# Reshaping a minibinder against a flavodoxin-like domain

The target was a bacterial flavodoxin-like domain-containing protein, possibly just one domain of it, and the binder was a 68-residue minibinder.

Target sequence: MKILTVYYSLDGNTQLIAEQIKSAVNGDILRLKPVHDNNKKGLFKLLSGGRQIFKNEKPELEPFDINPAEYDLIFIGTPVWAGSFAPALNTFLAENSIQNKNIALFCCSRGGKGKVFIKLHDILRDNNIIGETEFLSPVKSDPKEVNAKVSSWVDEIIEKLD

Starting binder: SPTEADMRAFDAFVEAFEEALFAEFGKKVREEGIGPEEIPAEFDDFSHEMLDRWMVKFMEEIEERHRQ

This is the structural model for those sequences.
């Protein structure tokens, strides 16, 4: 079984989880990298993310050689921005037709998942979405608890495929 | 894509959000001279949580207008 973890991360929270999933499943990993990413600070950073979500932007991504169609299970990870998933995923999902795959979703938030999974379920409706989970500020959390949650969740996802 | 009316609604939303956010930490902002490009460190999580809640509600209102 070929397993891929695809994610976007700006502040390292989603990256931390994605790297632990990659290690737990001994799979491949793809970090989505916008060509022009948000480098603003404070209120401008916060509102810039919200504006991208409101406008439904599809930022240009740095090229990658990984083809999602070659994988049997795809983990998809995002921070929660303005109650939604990150715009880099808009581009990825629009440019890479993902159908008839097993999908597991995760997000990293400061206070809740918002509409992230609702929106992703709609876009990925032609797939088998077998699980979803959220991580609350994992970089600021106890590393042992974060790793235990990732390990337990990965085991649940893999067991559903057995 | 957003309509011209949606863009005006978003501009009004941003103004209201900024006013409400600064009301929550306005004394510290005024005393420390913090501009609109900075958020006091103790309010960072609060600011992101507030925007998440406000944006979900705002987007639902936009969707409702388009259904009518």
């Amino acid at each position: 079984m070929k397993i891929l973890t695809v994610y976007y991360s700006l502040d390292g929270n989603t990256q931390l989880i994605a790297e632990q999933i990659k290690s737990a499943v001994n799979g491949d990993i793809l970090r989505l990298k916008p060509v022009h990413d948000n480098n603003k600070k404070g209120l401008f950073k916060l509102l810039s993310g919200g504006r991208q979500i409101f406008k439904n932007e599809k930022p240009e991504l740095e090229p990658f050689d990984i083809n999602p169609a070659e994988y049997d299970l795809i983990f998809i990870g995002t921070p929660v921005w303005a109650g939604s998933f990150a715009p880099a995923l808009n581009t990825f999902l629009a440019e890479n037709s993902i159908q008839n795959k097993n999908i597991a979703l995760f997000c990293c938030s400061r206070g809740g998942k918002g509409k992230v999974f609702i929106k992703l379920h709609d876009i990925l409706r032609d797939n088998n979405i077998i699980g979803e989970t959220e991580f609350l500020s994992p970089v600021k959390s106890d590393p042992k608890e974060v790793n235990a949650k990732v390990s337990s969740w990965v085991d649940e996802i893999i067991e559903k495929l057995d | 894509s957003p309509t011209e009316a949606d863009m005006r609604a978003f501009d009004a939303f941003v103004e209201a959000f900024e006013e409400a956010l600064f009301a929550e930490f306005g004394k510290k902002v005024r005393e420390e001279g913090i501009g609109p490009e900075e958020i006091p460190a103790e309010f960072d999580d609060f600011s992101h949580e507030m925007l998440d809640r406000w944006m979900v509600k705002f987007m639902e209102e936009i969707e409702e207008r388009h259904r009518q």

The target's site included a helical stretch bearing hydrophobic Leu43, Leu46, Leu47 and Phe54, a loop around Ala82 and Gly83, and the positively charged Arg110 and Lys115. The binder's first helix lay along the helical stretch, while its second also reached the loop and the charges.

All structures and binding effects here are model predictions, and experiments might show otherwise. Each mutant was made from, and compared with, the parent sequence, meaning the best design up to that point.

## 1. Glutamate 49 to arginine

Changing glutamate 49 to arginine, in the binder's second helix, made binding more likely by the model, and this mutant became the parent sequence. Both side chains rested against the target's Arg110 and Gly111. Elsewhere, binder Pro36 gained contact with target Leu43, including a hydrogen bond between their backbones. The local contacts did not explain the gain, since neighboring arginines would ordinarily repel.

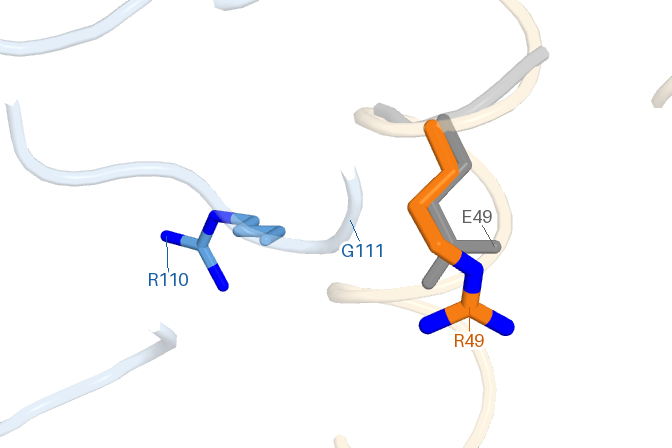
Glutamate 49 to arginine, with the old side chain in gray, the new in orange, and target Arg110 and Gly111 in blue. In every panel, a dashed line is a polar contact in that particular model; the description keeps to bonds found in a majority of the models.

## 2. Aspartate 52 to asparagine

With aspartate 52 changed to asparagine, the model found binding about as likely as before, and the parent sequence stayed. Either residue, projecting from the second helix, hydrogen bonded to the backbone of target Ala82 and Gly83. A neutral amide can make such bonds too, so the charge appeared dispensable.

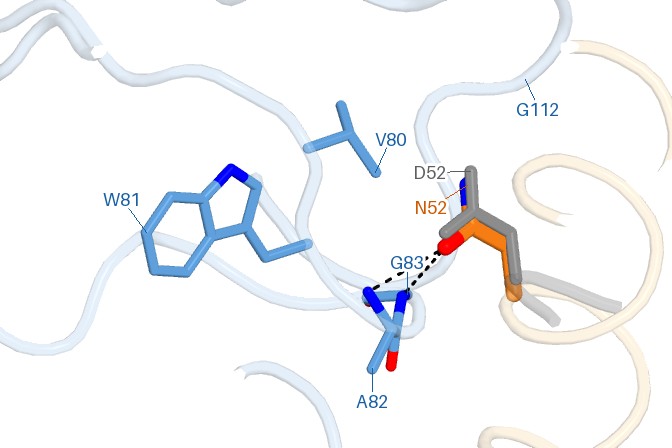
Aspartate 52 to asparagine, beside target Val80, Trp81, Ala82 and Gly83.

## 3. Phenylalanine 58 to arginine

Mutating phenylalanine 58 to arginine left the binder far less likely to bind, by the model, and the mutation was dropped. This second-helix ring had leaned against target Phe54, and the mutant could not be placed reliably. A charged group was probably a poor partner for that aromatic surface.

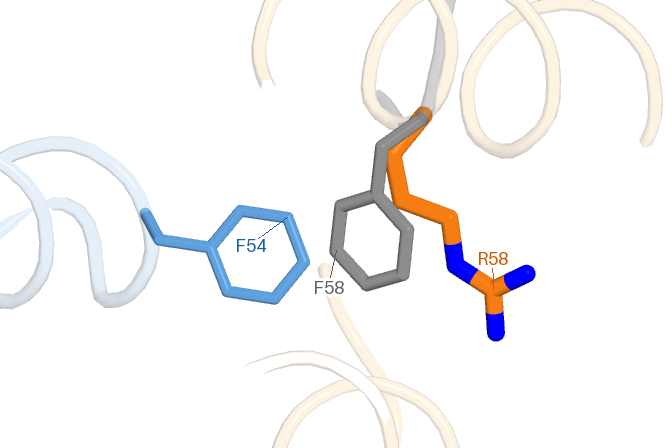
Phenylalanine 58 to arginine, with target Phe54.

## 4. Phenylalanine 10 to isoleucine

The phenylalanine 10 to isoleucine mutant was predicted to be far less likely to bind and was set aside. In the parent sequence, this first-helix ring lay against target Arg51 and Phe54. With isoleucine, no convincing complex emerged, suggesting that hydrophobicity alone could not replace a broad, flat ring.

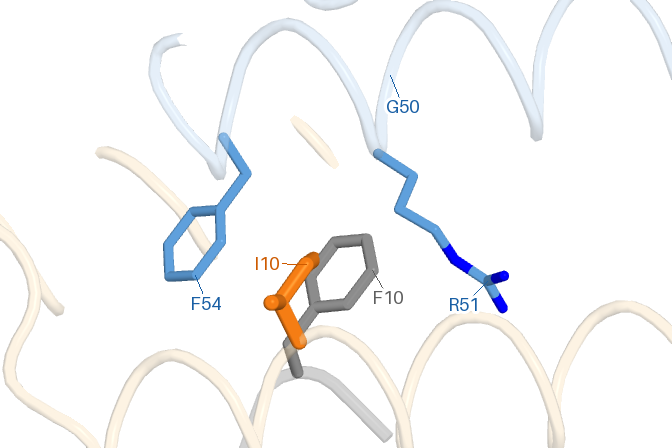
Phenylalanine 10 to isoleucine, near target Gly50, Arg51 and Phe54.

## 5. Phenylalanine 17 to asparagine, methionine 55 to arginine

Together, phenylalanine 17 to asparagine and methionine 55 to arginine made binding far less likely in the model, and neither was kept. Phe17 on the binder's first helix had touched target Leu46 and Leu47, while Met55 on its second met target Phe54 and Ala82. The mutant's placement was uncertain. Both mutations put polar groups where nonpolar contacts had been, and either could have been responsible.

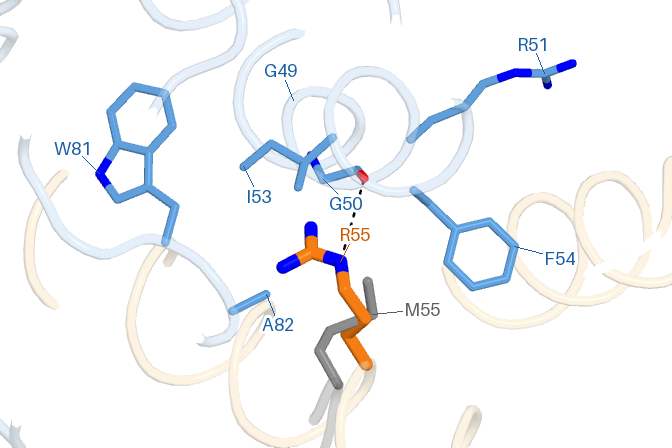
Methionine 55 to arginine, among target residues including Gly50, Phe54 and Ala82.

## 6. Leucine 51 to valine, methionine 55 to valine

Pairing leucine 51 to valine with methionine 55 to valine gave a mutant the model judged far less likely to bind, so the parent sequence stood. On the binder's second helix, Leu51 had bridged target Leu46 and Ala82, and Met55 had bridged target Phe54 and Ala82. The mutant had no dependable binding arrangement. Valine is shorter and less suited to helices, so lost reach or a weakened helix was plausible at either position.

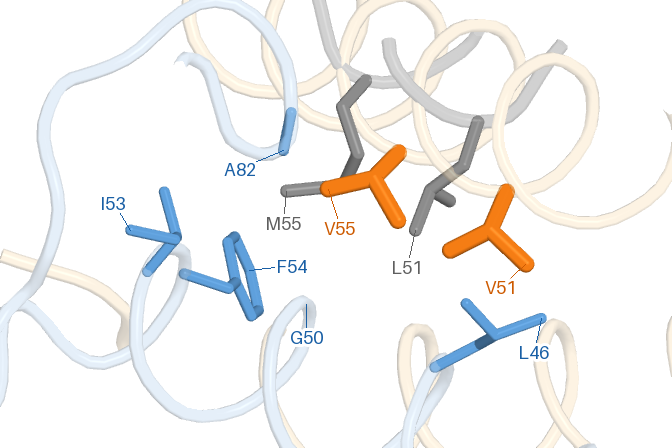
Leucine 51 to valine and methionine 55 to valine, near target Leu46, Phe54 and Ala82.

## 7. Phenylalanine 10 to methionine, arginine 49 to histidine

When phenylalanine 10 to methionine was combined with arginine 49 to histidine, predicted binding became far less likely, and both were discarded. Binder Phe10 had met target Arg51 and Phe54, and binder Arg49 had met target Arg110 and Gly111. The new complex was too uncertain to read. Losing the ring would fit mutant 4, though the histidine's share was unknown.

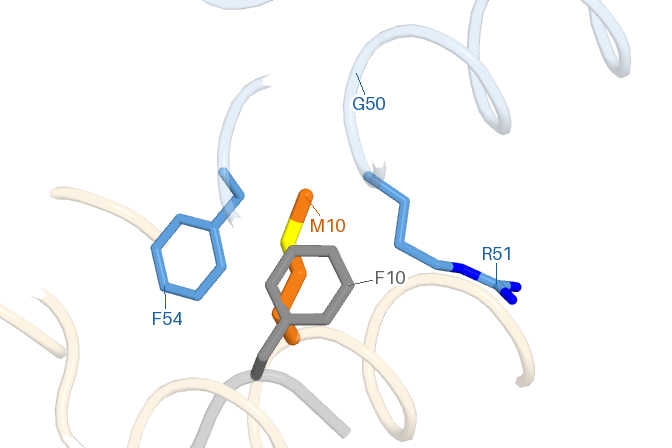
Phenylalanine 10 to methionine, with target Gly50, Arg51 and Phe54.

## 8. Proline 2 to methionine, aspartate 6 to glycine

The mutant carrying proline 2 to methionine and aspartate 6 to glycine was far less likely to bind, by the model, and went no further. Pro2 in the binder's opening loop and Asp6 in its first helix had both touched target Phe54. Methionine found no lasting contact, and glycine only grazed the ring.

Binder Arg49 gained a hydrogen bond to target Arg110's backbone, but binder Pro36 left target Leu43, and binder Glu37 lost its backbone bond to target Gly42. Both mutations add flexibility, which may have loosened the binder's tip.

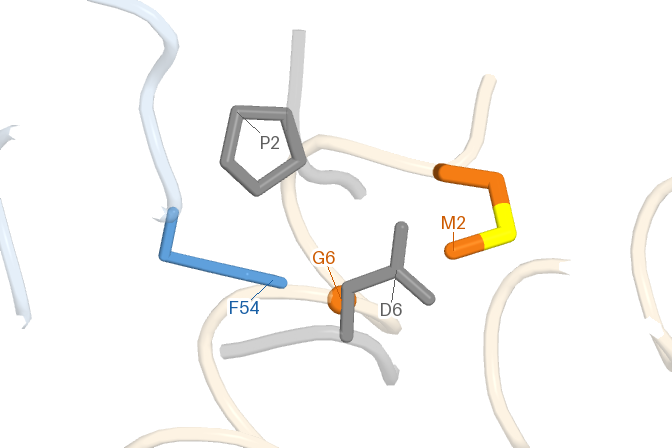
Proline 2 to methionine and aspartate 6 to glycine beside target Phe54, with the old binder laid onto the new pose.

## 9. Phenylalanine 10 to glutamine

Switching phenylalanine 10 to glutamine made the modelled binder far less likely to bind, leaving the parent sequence in place. No trustworthy complex was found. A polar amide presumably could not supply the surface that the ring had offered target Arg51 and Phe54.

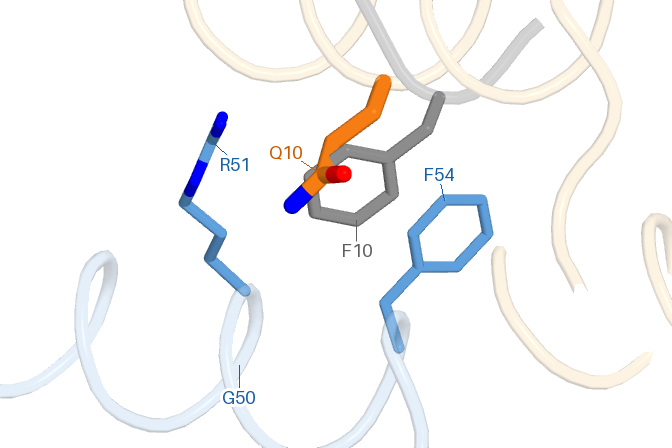
Phenylalanine 10 to glutamine, beside target Gly50, Arg51 and Phe54.

## 10. Leucine 51 to isoleucine

After the mutation of leucine 51 to isoleucine, the model rated binding far less likely, and leucine was retained. It had fitted against target Leu46 and Ala82, whereas the mutant had no clear position on the target. The residues are the same size, but isoleucine branches closer to the backbone, so shape seemed to matter here.

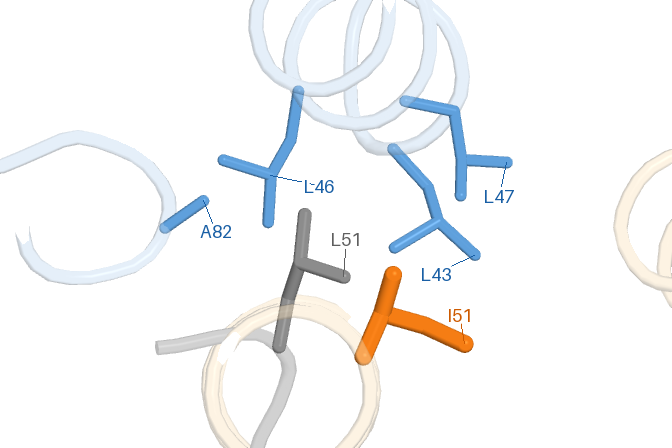
Leucine 51 to isoleucine, with target Leu43, Leu46, Leu47 and Ala82.

## 11. Aspartate 6 to phenylalanine, arginine 49 to aspartate

Aspartate 6 to phenylalanine, alongside arginine 49 to aspartate, made binding far less likely by the model, and the pair was dropped. Binder Asp6 had touched target Phe54, and binder Arg49 had touched target Arg110 and Gly111. A ring beside a ring and an acid beside an arginine both look sensible, yet no credible complex formed. The contacts did not reveal why.

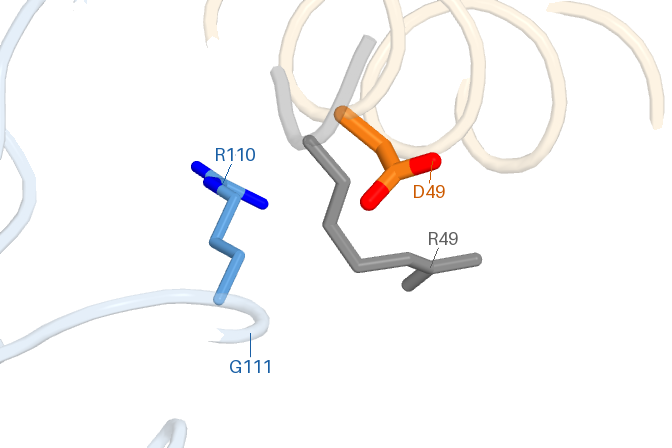
Arginine 49 to aspartate near target Arg110 and Gly111, with the mutant laid onto the earlier design's pose.

## 12. Phenylalanine 10 to leucine

Changing phenylalanine 10 to leucine produced a mutant predicted to be far less likely to bind, which was not kept. Leucine still reached target Phe54 but lost target Arg51. Binder Asp11 formed a salt bridge with that arginine and binder Met55 met target Gly50, while the binder's Pro36 and Glu37 lost the same contacts as in mutant 8. Leucine apparently replaced the ring only in part.

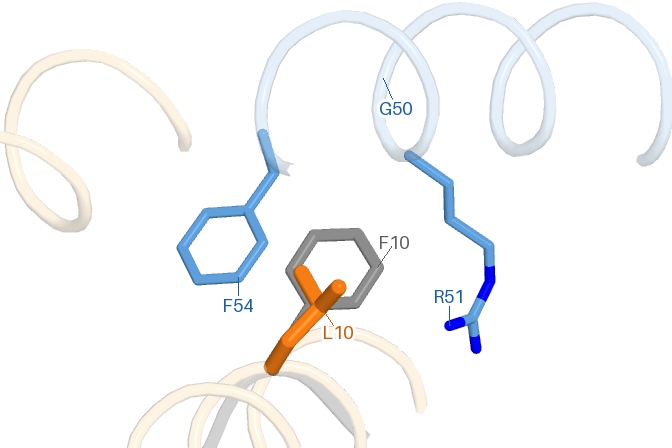
Phenylalanine 10 to leucine, near target Gly50, Arg51 and Phe54.

## 13. Proline 2 to tryptophan, phenylalanine 10 to isoleucine

With proline 2 to tryptophan and phenylalanine 10 to isoleucine, binding was far less likely in the model, and the parent sequence held. Both original residues had touched target Phe54, and the mutant could not be positioned with any certainty. The isoleucine alone had done likewise in mutant 4, and adding a ring at position 2 did not rescue it.

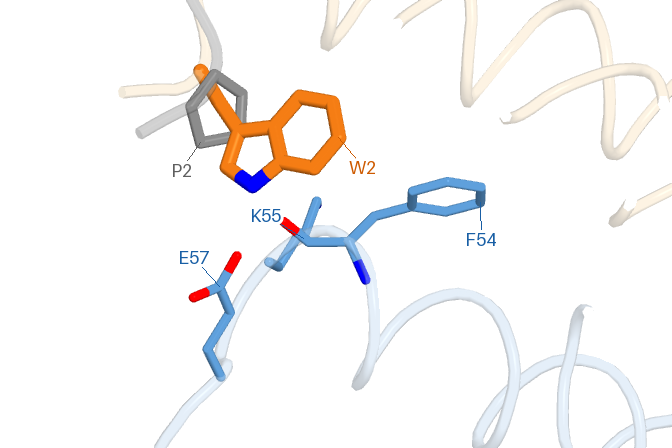
Proline 2 to tryptophan, with target Phe54, Lys55 and Glu57.

## 14. Glutamate 18 to lysine

The glutamate 18 to lysine mutant was more likely to bind, by the model, and became the parent sequence. Old and new side chains both extended from the first helix to target Leu43 and Leu47. Lysine's longer hydrocarbon stem may have suited those leucines better than a carboxylate did. The binder's Pro36 and Glu37 contacts lost in mutants 8 and 12 vanished here too, so they were apparently not essential.

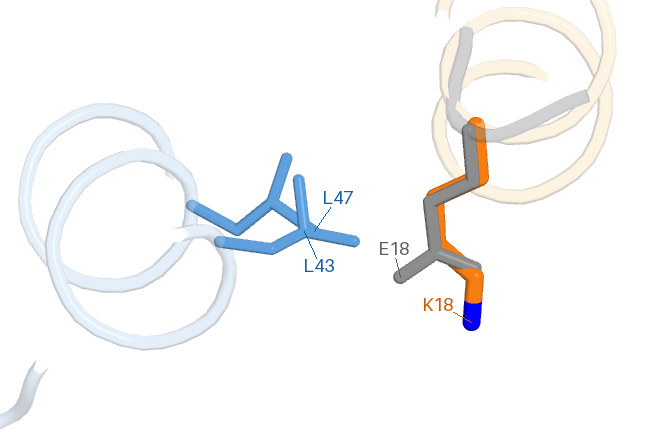
Glutamate 18 to lysine, beside target Leu43 and Leu47.

## 15. Phenylalanine 10 to leucine, aspartate 52 to asparagine

Combining phenylalanine 10 to leucine with aspartate 52 to asparagine made predicted binding far less likely, and neither was carried forward. This time leucine touched both Arg51 and Phe54 on the target. Asparagine kept the hydrogen bond to target Gly83 but not Ala82, and binder Met55 shifted from target Phe54 to Gly50. Mutants 2 and 12 pointed to leucine as the likelier cause.

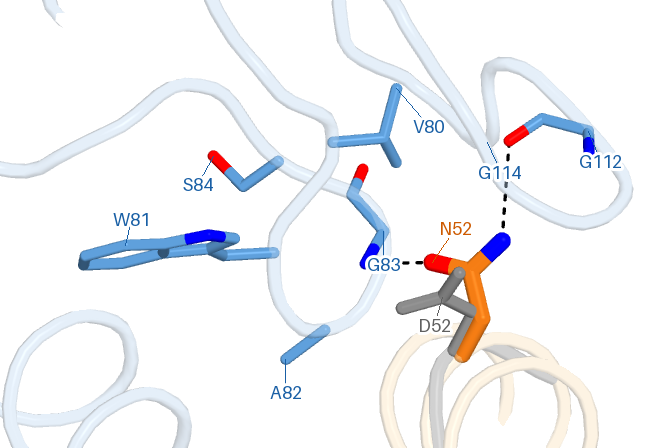
Aspartate 52 to asparagine, among target residues including Trp81, Ala82 and Gly83.

## 16. Lysine 18 to valine, leucine 51 to phenylalanine

Lysine 18 to valine and leucine 51 to phenylalanine together made binding more likely in the model, and both entered the parent sequence. Valine only brushed target Leu43 and Leu47, where lysine had rested. The new ring kept leucine's contacts with target Leu46 and Ala82 and extended to Leu47 and Gly50.

Binder Met7 and Phe10 gained target Lys55 and Gly50, respectively, and binder Asp11 formed a salt bridge with target Arg51. Meanwhile, binder Phe17 left target Leu46, and binder Ile39 left target Gly42 and Leu43. Phenylalanine, which like leucine is unbranched next to the backbone, may have filled the space better, but neither mutation was tested alone.

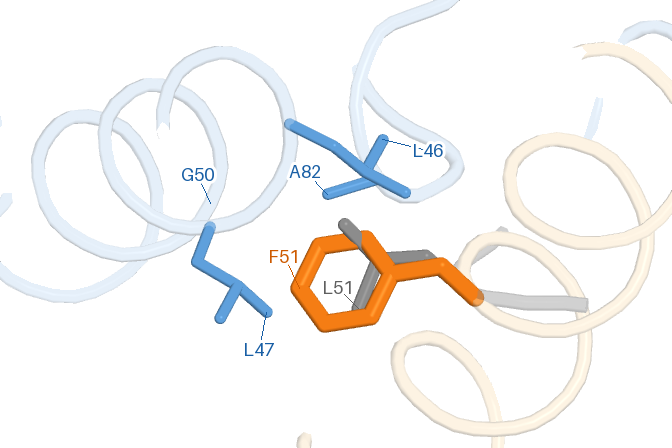
Leucine 51 to phenylalanine, with target Leu46, Leu47, Gly50 and Ala82.

## 17. Proline 40 to alanine, glutamate 60 to aspartate

The mutant with proline 40 to alanine and glutamate 60 to aspartate, both in the second helix, was predicted to be more likely to bind and became the parent sequence. Position 40 had no consistent target contact before or after. The shorter aspartate kept glutamate's salt bridge to target Lys115, though not its close packing.

Binder Met59 now touched that lysine, binder Met7 reached target Arg51, and binder Asp45 regained a salt bridge with target Arg110. Alanine may have steadied the helix, or aspartate adjusted the fit, but their effects could not be separated.

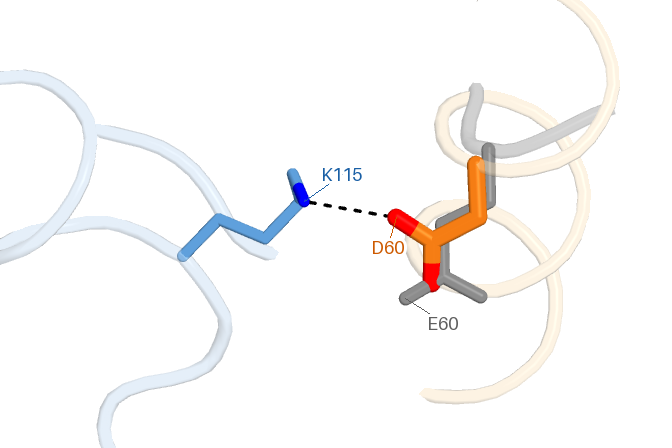
Glutamate 60 to aspartate, beside target Lys115.

## What this target wants from a binder

Mutant 17 was the best design overall, far more likely to bind than the starting binder, by the model. It carried Val18, Ala40, Arg49, Phe51 and Asp60.

Final binder: SPTEADMRAFDAFVEAFVEALFAEFGKKVREEGIGPEEIAAEFDDFSHRMFDRWMVKFMDEIEERHRQ

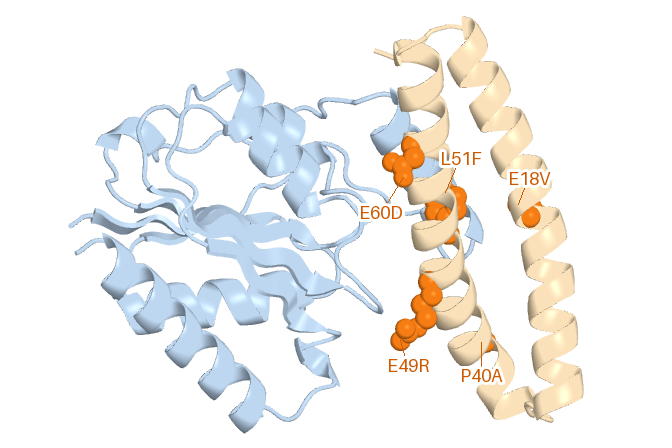
The final complex, with the target in pale blue, the binder in pale orange, and side chains that differ from the start as orange spheres.

The predictions favored aromatic rings around target Phe54, supplied by binder Phe10 and Phe58. Between target Leu46 and Ala82, they favored leucine or phenylalanine at binder position 51. The best design also kept nonpolar Phe17 and Met55, though these were only mutated alongside other positions.

On the polar side, the predictions accepted aspartate or asparagine at binder position 52 for hydrogen bonding to the target's loop backbone. The favored design set its Asp44 and Asp45 against target Arg110, and its Asp60 and Glu63 against target Lys115. Charge matching was an incomplete guide, however, since arginine outdid glutamate at binder position 49.

By these predictions, a binder should avoid non-aromatic replacements at position 10, arginine at 58, side chains that branch next to the backbone at 51, and probably an acid at 18, where it would face the target's leucines.